Mutating a nanobody against a Glossina RING domain

The target is a RING-type domain-containing protein from Glossina, the tsetse fly, and its sequence here may be just one domain.

Target: MSHNNNLNISNLRHHVDRLQQMLNDWEELNEVITSSTEDVSNADNDSLLNDHQILEAMQGACDEFSRDLRTVKINMLPSNEYNIEMSNGDQLSCAICINDFLSKEIIRTLPCNHRFHVECIDKWLQSNSTCPMCRARVIHE

Starting nanobody: QVQLQESGGGLVQAGGSLRLSCAASGNSSDTNRMGWYRQAPGKEREFVAAIKRDGNTLYADSVKGRFTISRDNAKNTVYLQMNSLKPEDTAVYYCASGLLDYWGQGTQVTVSS

Here is the predicted structure of the unmutated complex.
């Protein structure tokens, strides 16, 4: 018998929010640990070096996870094929590449209703959390 | 590979003007689109203006009518003429090219009231 486990957008957002909170808690803990190790003046050098290596490895894993989580949040943003009926007012072009939207191109619409080619805005959102046109928040951490 | 060098920032009184320059060096195929972005203290980076080699331009609503972007294709240099400056224009201004692949180090613009 097949078992249908439906993961809808609402459930996915809940899991993403939980993962983000775990990441934030980890980063807070890492700050505390790093601050404590900086104060140790008489520590065994071999033990301190091992602790430093472990913390670096954990920070590296945390950074990778943070990047992956951001990519998931970007991919959850609405996207559609462009058609002339999406033309709400003046935005006929992508503000990032300065090219007109063409039929069949994949367009991402941000919560602020600004539109971009998906490949353009996704690149922007890898390192920026707001709309480049109006600074409305798009990625929440 | 492209390297971008901004210049022309500084301190100016409200209502004043500044002209920013961005000189690009390296692979010319990656300088077809060049643009200006800015980041004020405590705020996220935002789009200001962009220009293509063919002269096509785009401006953020907040700067339309006050800022003019232009380029000298022979010098591979883009300019941002900023007029009627306001304190809210205070930011580090960055030049970018290659569909946001290449960024300059930024130049500070401070507009005092």
């Amino acid at each position: 018998m097949s078992h249908n486990n439906n993961l809808n957008i609402s459930n996915l957002r809940h899991h993403v929010d939980r993962l983000q909170q775990m990441l934030n808690d980890w980063e807070e803990l890492n700050e505390v640990i790093t601050s404590s190790t900086e104060d140790v003046s008489n520590a065994d050098n071999d033990s301190l070096l091992n602790d430093h290596q472990i913390l670096e490895a954990m920070q590296g894993a945390c950074d990778e996870f943070s990047r992956d989580l951001r990519t998931v949040k970007i991919n959850m943003l609405p996207s559609n094929e462009y058609n002339i009926e999406m033309s709400n007012g003046d935005q006929l072009s992508c503000a990032i590449c300065i090219n007109d939207f063409l039929s069949k191109e994949i367009i991402r619409t941000l919560p602020c209703n600004h539109r971009f080619h998906v490949e353009c805005i996704d690149k922007w959102l890898q390192s920026n959390s707001t709309c480049p046109m109006c600074r409305a928040r798009v990625i929440h951490e | 590979q492209v390297q971008l060098q901004e210049s022309g920032g500084g301190l100016v009184q409200a209502g004043g003007s500044l002209r920013l320059s961005c000189a690009a060096s390296g692979n010319s195929s990656d300088t077809n689109r060049m643009g200006w972005y800015r980041q004020a203290p405590g705020k996220e980076r935002e789009f200001v203006a962009a220009i293509k080699r063919d002269g096509n331009t785009l401006y953020a609503d907040s700067v339309k009518g006050r800022f003019t972007i232009s380029r000298d294709n022979a010098k591979n240099t883009v300019y941002l003429q900023m007029n009627s400056l306001k304190p809210e224009d205070t930011a580090v201004y960055y030049c970018a090219s290659g569909l946001l692949d290449y960024w300059g180090q930024g130049t500070q613009v401070t507009v005092s009231s």

The site comprises the target's A95–N99 and N128–R135 loop stretches, strand residue H114, and helical residues C120, K123 and W124. Numbering runs sequentially along each chain, without an antibody scheme. All structures and effects are computed predictions, judged at the binding interface rather than measured. Each round mutates the reference, the best design so far, which is initially the starting nanobody.

Round 1 makes A50Y+K52F+T57I, and predicted binding deteriorates sharply. In the reference's CDR2, A50 and K52 lie against target I98, K52 hydrogen-bonds to target N99, and T57 only grazes I98. The variant cannot be placed reliably, so its contacts are unknown. Phenylalanine cannot supply lysine's hydrogen bond, and two new rings may crowd I98.

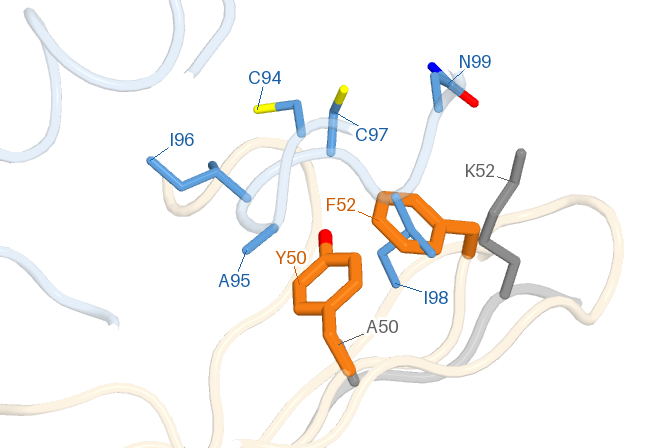
A50Y and K52F laid onto the reference pose near target I98 and N99, with old side chains gray, new ones orange and target residues blue. Dashes in these pictures mark polar contacts in a single prediction; the text goes by what most predictions agree on, which may be fewer bonds.

Round 2 makes S29R+L58Q+L99G. Per the model, binding moves far downward. Binder S29 has no stable contact and L58 touches target A95, while L99 in CDR3 rests on target C97 and C120 and has a backbone hydrogen bond to K123. No dependable pose emerges. Glycine removes that nonpolar side chain and frees the backbone, a plausible cause.

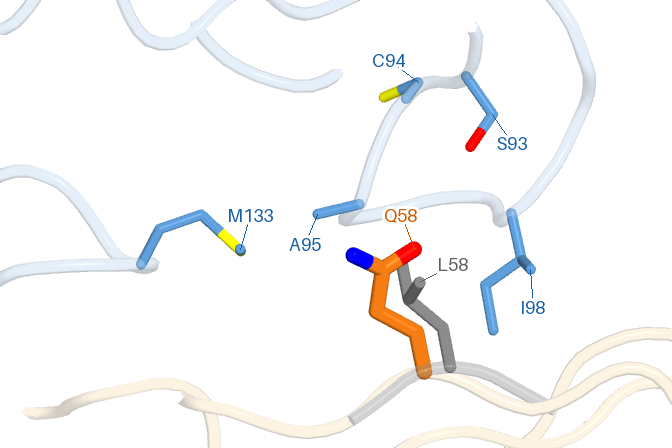
L58Q beside target A95, I98 and M133.

In round 3, the predicted grip of the L58Y+L100S variant loosens greatly. Binder L100 normally sits against target I96 and W124, a greasy surface that a small polar serine would cover poorly. Tyrosine also adds bulk near target A95. With the pose uncertain, either could be responsible.

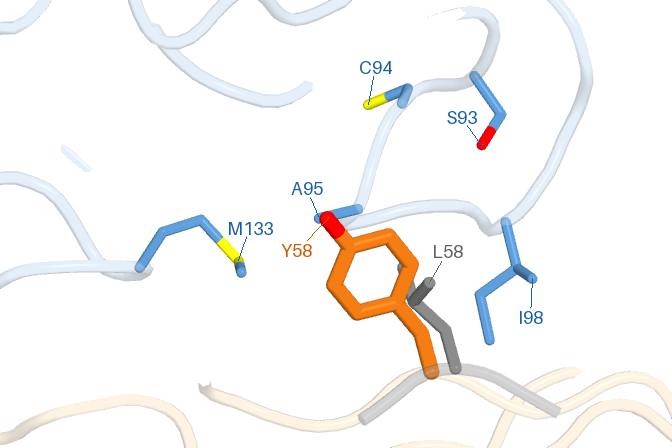
L58Y near target A95, I98 and M133.

Following I51P+L100Y in round 4, the nanobody is expected to bind far less tightly. Binder I51 hardly meets target I98, but proline could distort its strand. Tyrosine may be too broad and rigid for the leucine's place by target I96 and W124. The model offers no firm arrangement to settle this.

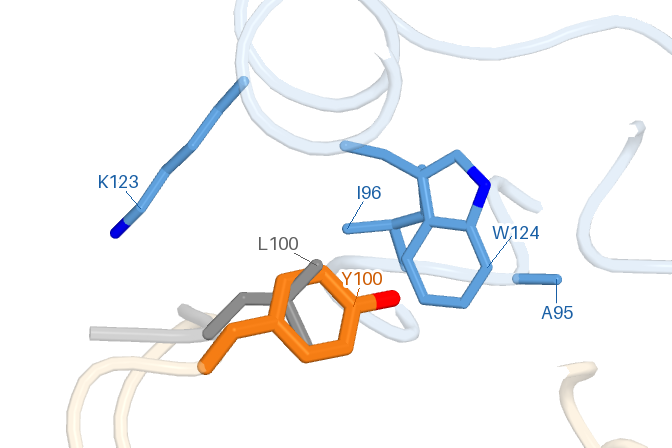
L100Y with target I96, K123 and W124.

Round 5 makes A50P+L100E, and computed affinity turns out much lower. The binding mode is again unresolved. Glutamate would bring a charge to target I96 and W124, while proline constrains the binder backbone next to target I98.

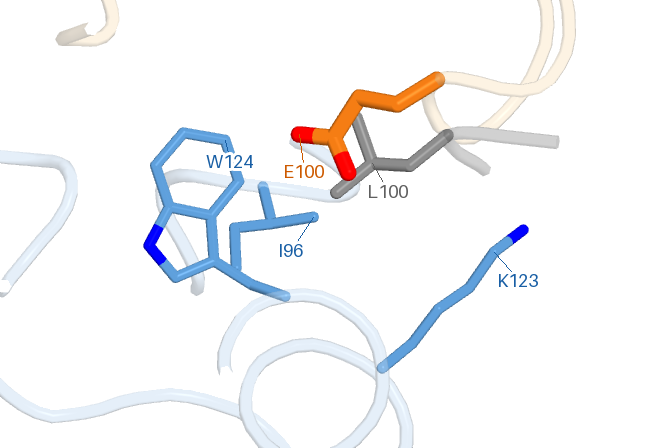
L100E near target I96, K123 and W124.

Introducing T57G+D101S in round 6 is predicted to lower binding substantially. Binder T57 is marginal to the interface, but D101 forms a salt bridge with target K123 that neutral serine cannot keep. The variant finds no convincing placement, perhaps for that reason, though glycine could also slacken CDR2.

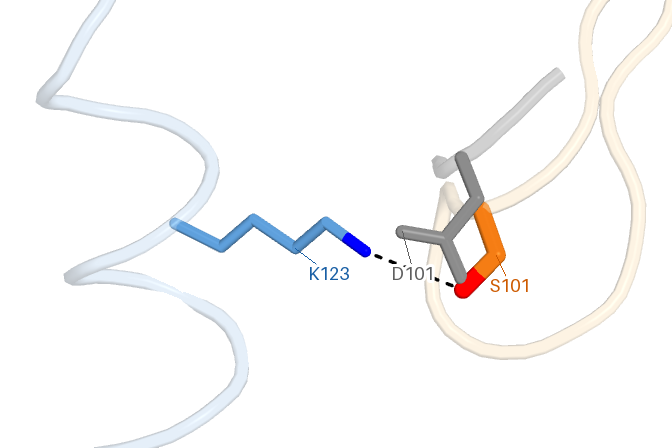
D101S beside target K123.

Round 7 makes L58T+Y59R+D101I, and modelled binding deteriorates markedly. In the reference, L58 meets target A95 and Y59 just brushes target M133. No trustworthy complex forms. As in round 6, the acid facing target K123 is gone, which strengthens the case for the salt bridge without isolating it.

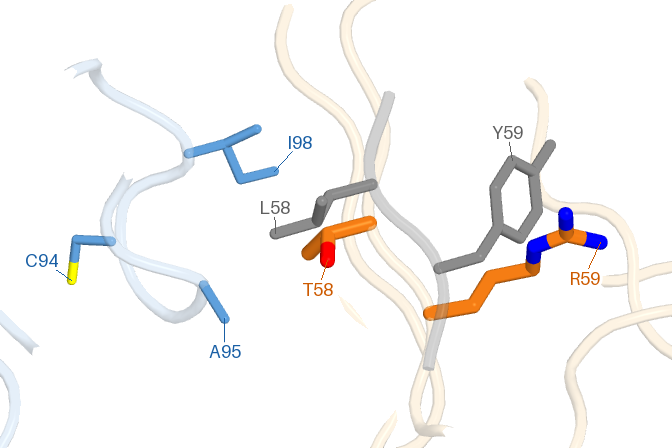
L58T and Y59R near target C94, A95 and I98.

Round 8 makes S29F+L58Q. Per the model, binding moves neither up nor down appreciably. Binder position 29 still makes no lasting contact. Q58 keeps target A95 and also reaches I98 and M133, with no evident benefit. Since glutamine is tolerated here, the loss in round 2 more likely comes from L99G or S29R. The reference stays.

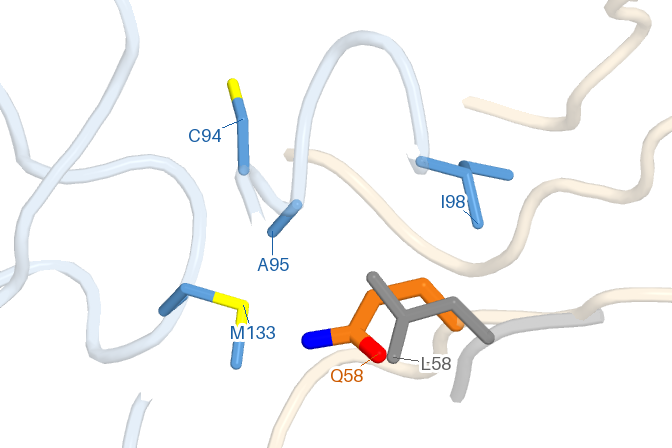
L58Q among target A95, I98 and M133.

In round 9, the computed grip of the A50T+L99Q variant loosens severely. Threonine adds a branch beside target I98, and glutamine puts a polar amide where leucine lies on target C97 and C120. Both may suit these nonpolar contacts poorly, but there is no reliable pose to inspect.

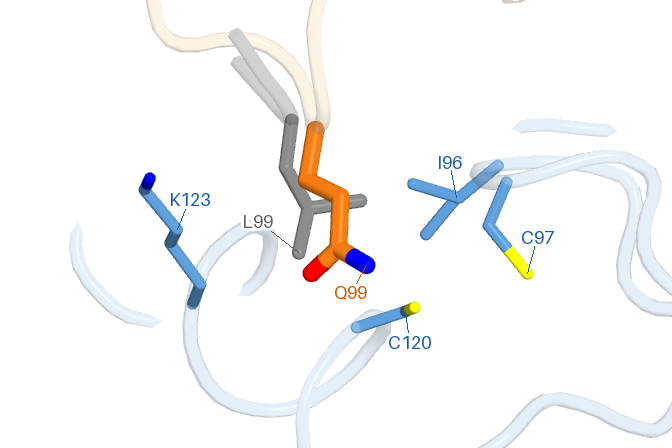
L99Q with target I96, C97, C120 and K123.

Following A50W+K52F+L99D in round 10, the nanobody is predicted to bind much less tightly. Its position on the target is undetermined. The mutations combine earlier suspects: added bulk at target I98, loss of the hydrogen-bond donor for N99, and a polar group, now charged, facing C97 and C120.

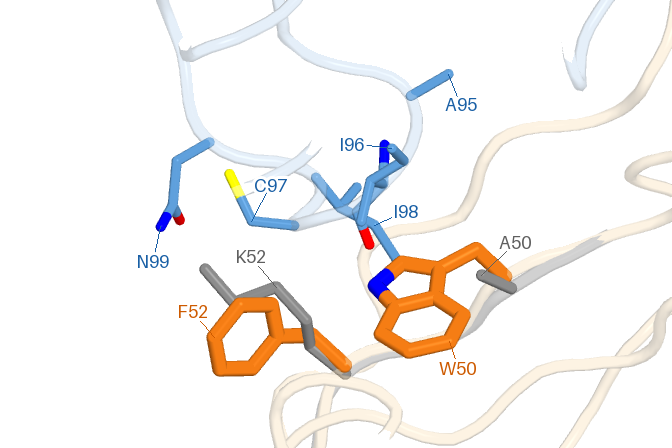
A50W and K52F overlaid on the reference pose near target C97, I98 and N99.

Round 11 makes L58V+Y59I, and predicted affinity turns out essentially unchanged. V58 touches target I98 and M133 as well as A95, and I59 skims M133 as the tyrosine does. Elsewhere, binder L99 loses contact with target C97, so gains and losses may cancel. The starting nanobody remains the reference.

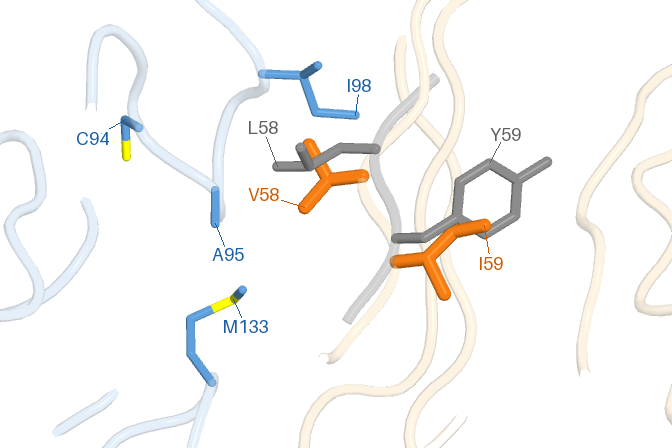
L58V and Y59I near target A95, I98 and M133.

Introducing I51V+L100E in round 12 is expected to lower binding steeply. No credible pose results. I51V is a conservative change at a residue that scarcely reaches target I98, so suspicion falls on the glutamate, shared with round 5, replacing leucine against target I96 and W124.

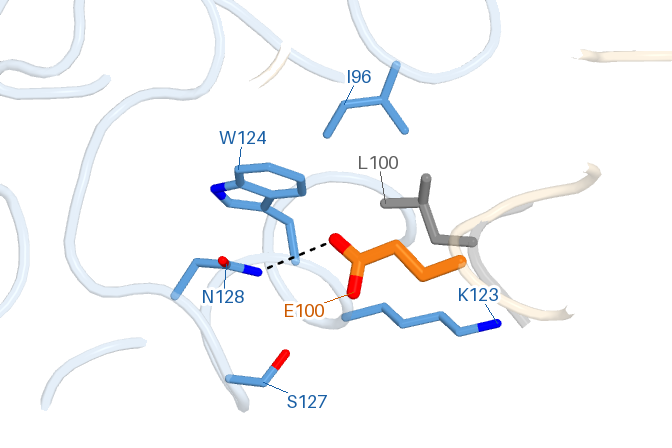
L100E with target I96, K123, W124 and N128.

Round 13 makes L99W+L100V, and predicted binding deteriorates heavily. Both residues stay hydrophobic, yet the model cannot seat the variant. Shape probably matters too: tryptophan may overfill the space by target C97 and C120, and valine may fall short of W124.

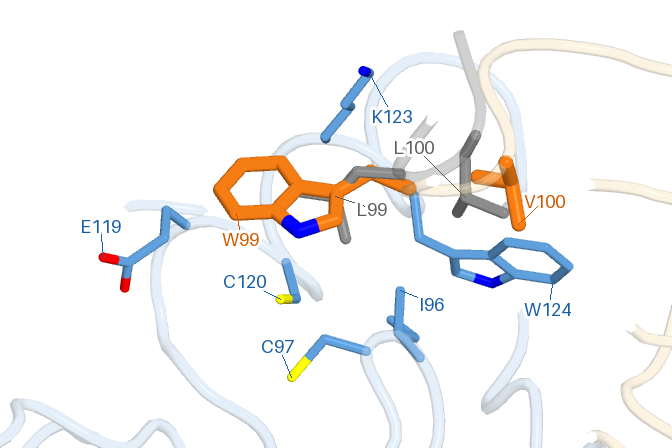
L99W and L100V near target I96, C97, C120 and W124.

Round 14 makes R33E+N56S+L58M. Per the model, binding moves upward. In CDR1, R33 lies against target C97 and hydrogen-bonds to its backbone, whereas E33 only grazes I96 and C97. S56 remains peripheral to target I98, and M58 keeps the contact with A95. These contacts do not explain the gain, and no single mutation can be credited. All three carry forward into the new reference.

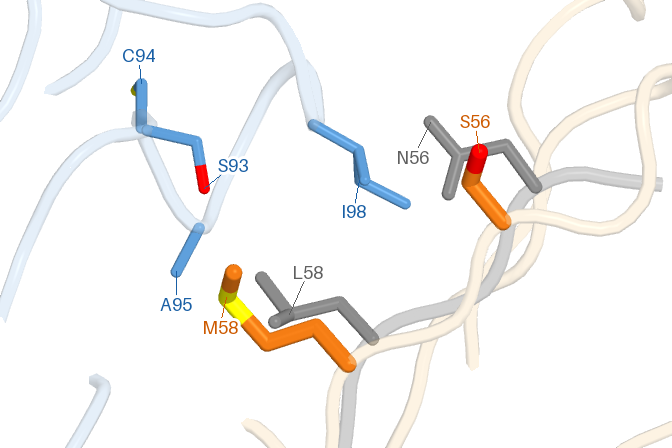
N56S and L58M near target C94, A95 and I98.

In round 15, the modelled grip of the M58S+L100M variant tightens. S58 keeps target A95, adds a hydrogen bond to its backbone and touches I98. M100 retains target W124 and trades I96 for K123. Unbranched, flexible methionine may fit along the lysine's hydrocarbon stem while still covering the tryptophan. Elsewhere, binder D61 gains contact and a backbone-to-backbone hydrogen bond with target M133, while binder E44 loses its salt bridge to target R137. The two mutations share the credit, and both are kept.

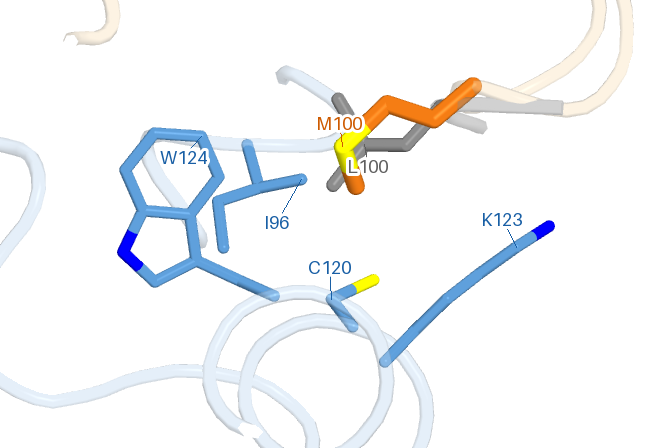
L100M with target I96, C120, K123 and W124.

The best design overall carries R33E+N56S+L58S+L100M. It is predicted to bind far better than the start, with moderate confidence in the interface.

Final nanobody: QVQLQESGGGLVQAGGSLRLSCAASGNSSDTNEMGWYRQAPGKEREFVAAIKRDGSTSYADSVKGRFTISRDNAKNTVYLQMNSLKPEDTAVYYCASGLMDYWGQGTQVTVSS

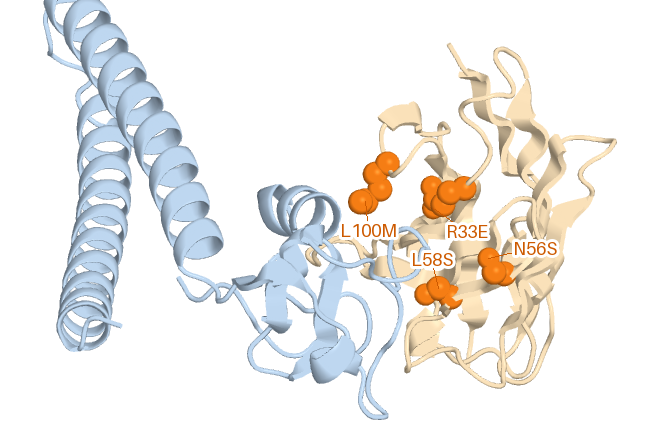
The whole final complex, target pale blue and binder pale orange, with side chains that differ from the start as orange spheres.

The predictions favor a CDR3 with medium-sized hydrophobic residues followed by an acid: L99 against target I96, C97 and C120, methionine or leucine at 100 against W124, and D101 paired with K123. In CDR2 they favor keeping A50 small and retaining K52, which hydrogen-bonds to target N99 and the I98 backbone. Binder position 58 accepts varied side chains, with serine offering a hydrogen bond to the target A95 backbone, and arginine at 33 is dispensable. The unmutated framework completes the interface: Y37 meets target W124, E44 bonds to S129, F47 lies on P132, D61 holds M133, and E46 and S62 engage R135.

The predictions disfavor polar, charged, tiny or aromatic residues at binder positions 99 and 100, valine at 100 alongside tryptophan at 99, loss of the acid at 101, bulk at 50 and 52, and proline at 50 or 51. Because every round combines mutations, these remain inferences about individual positions.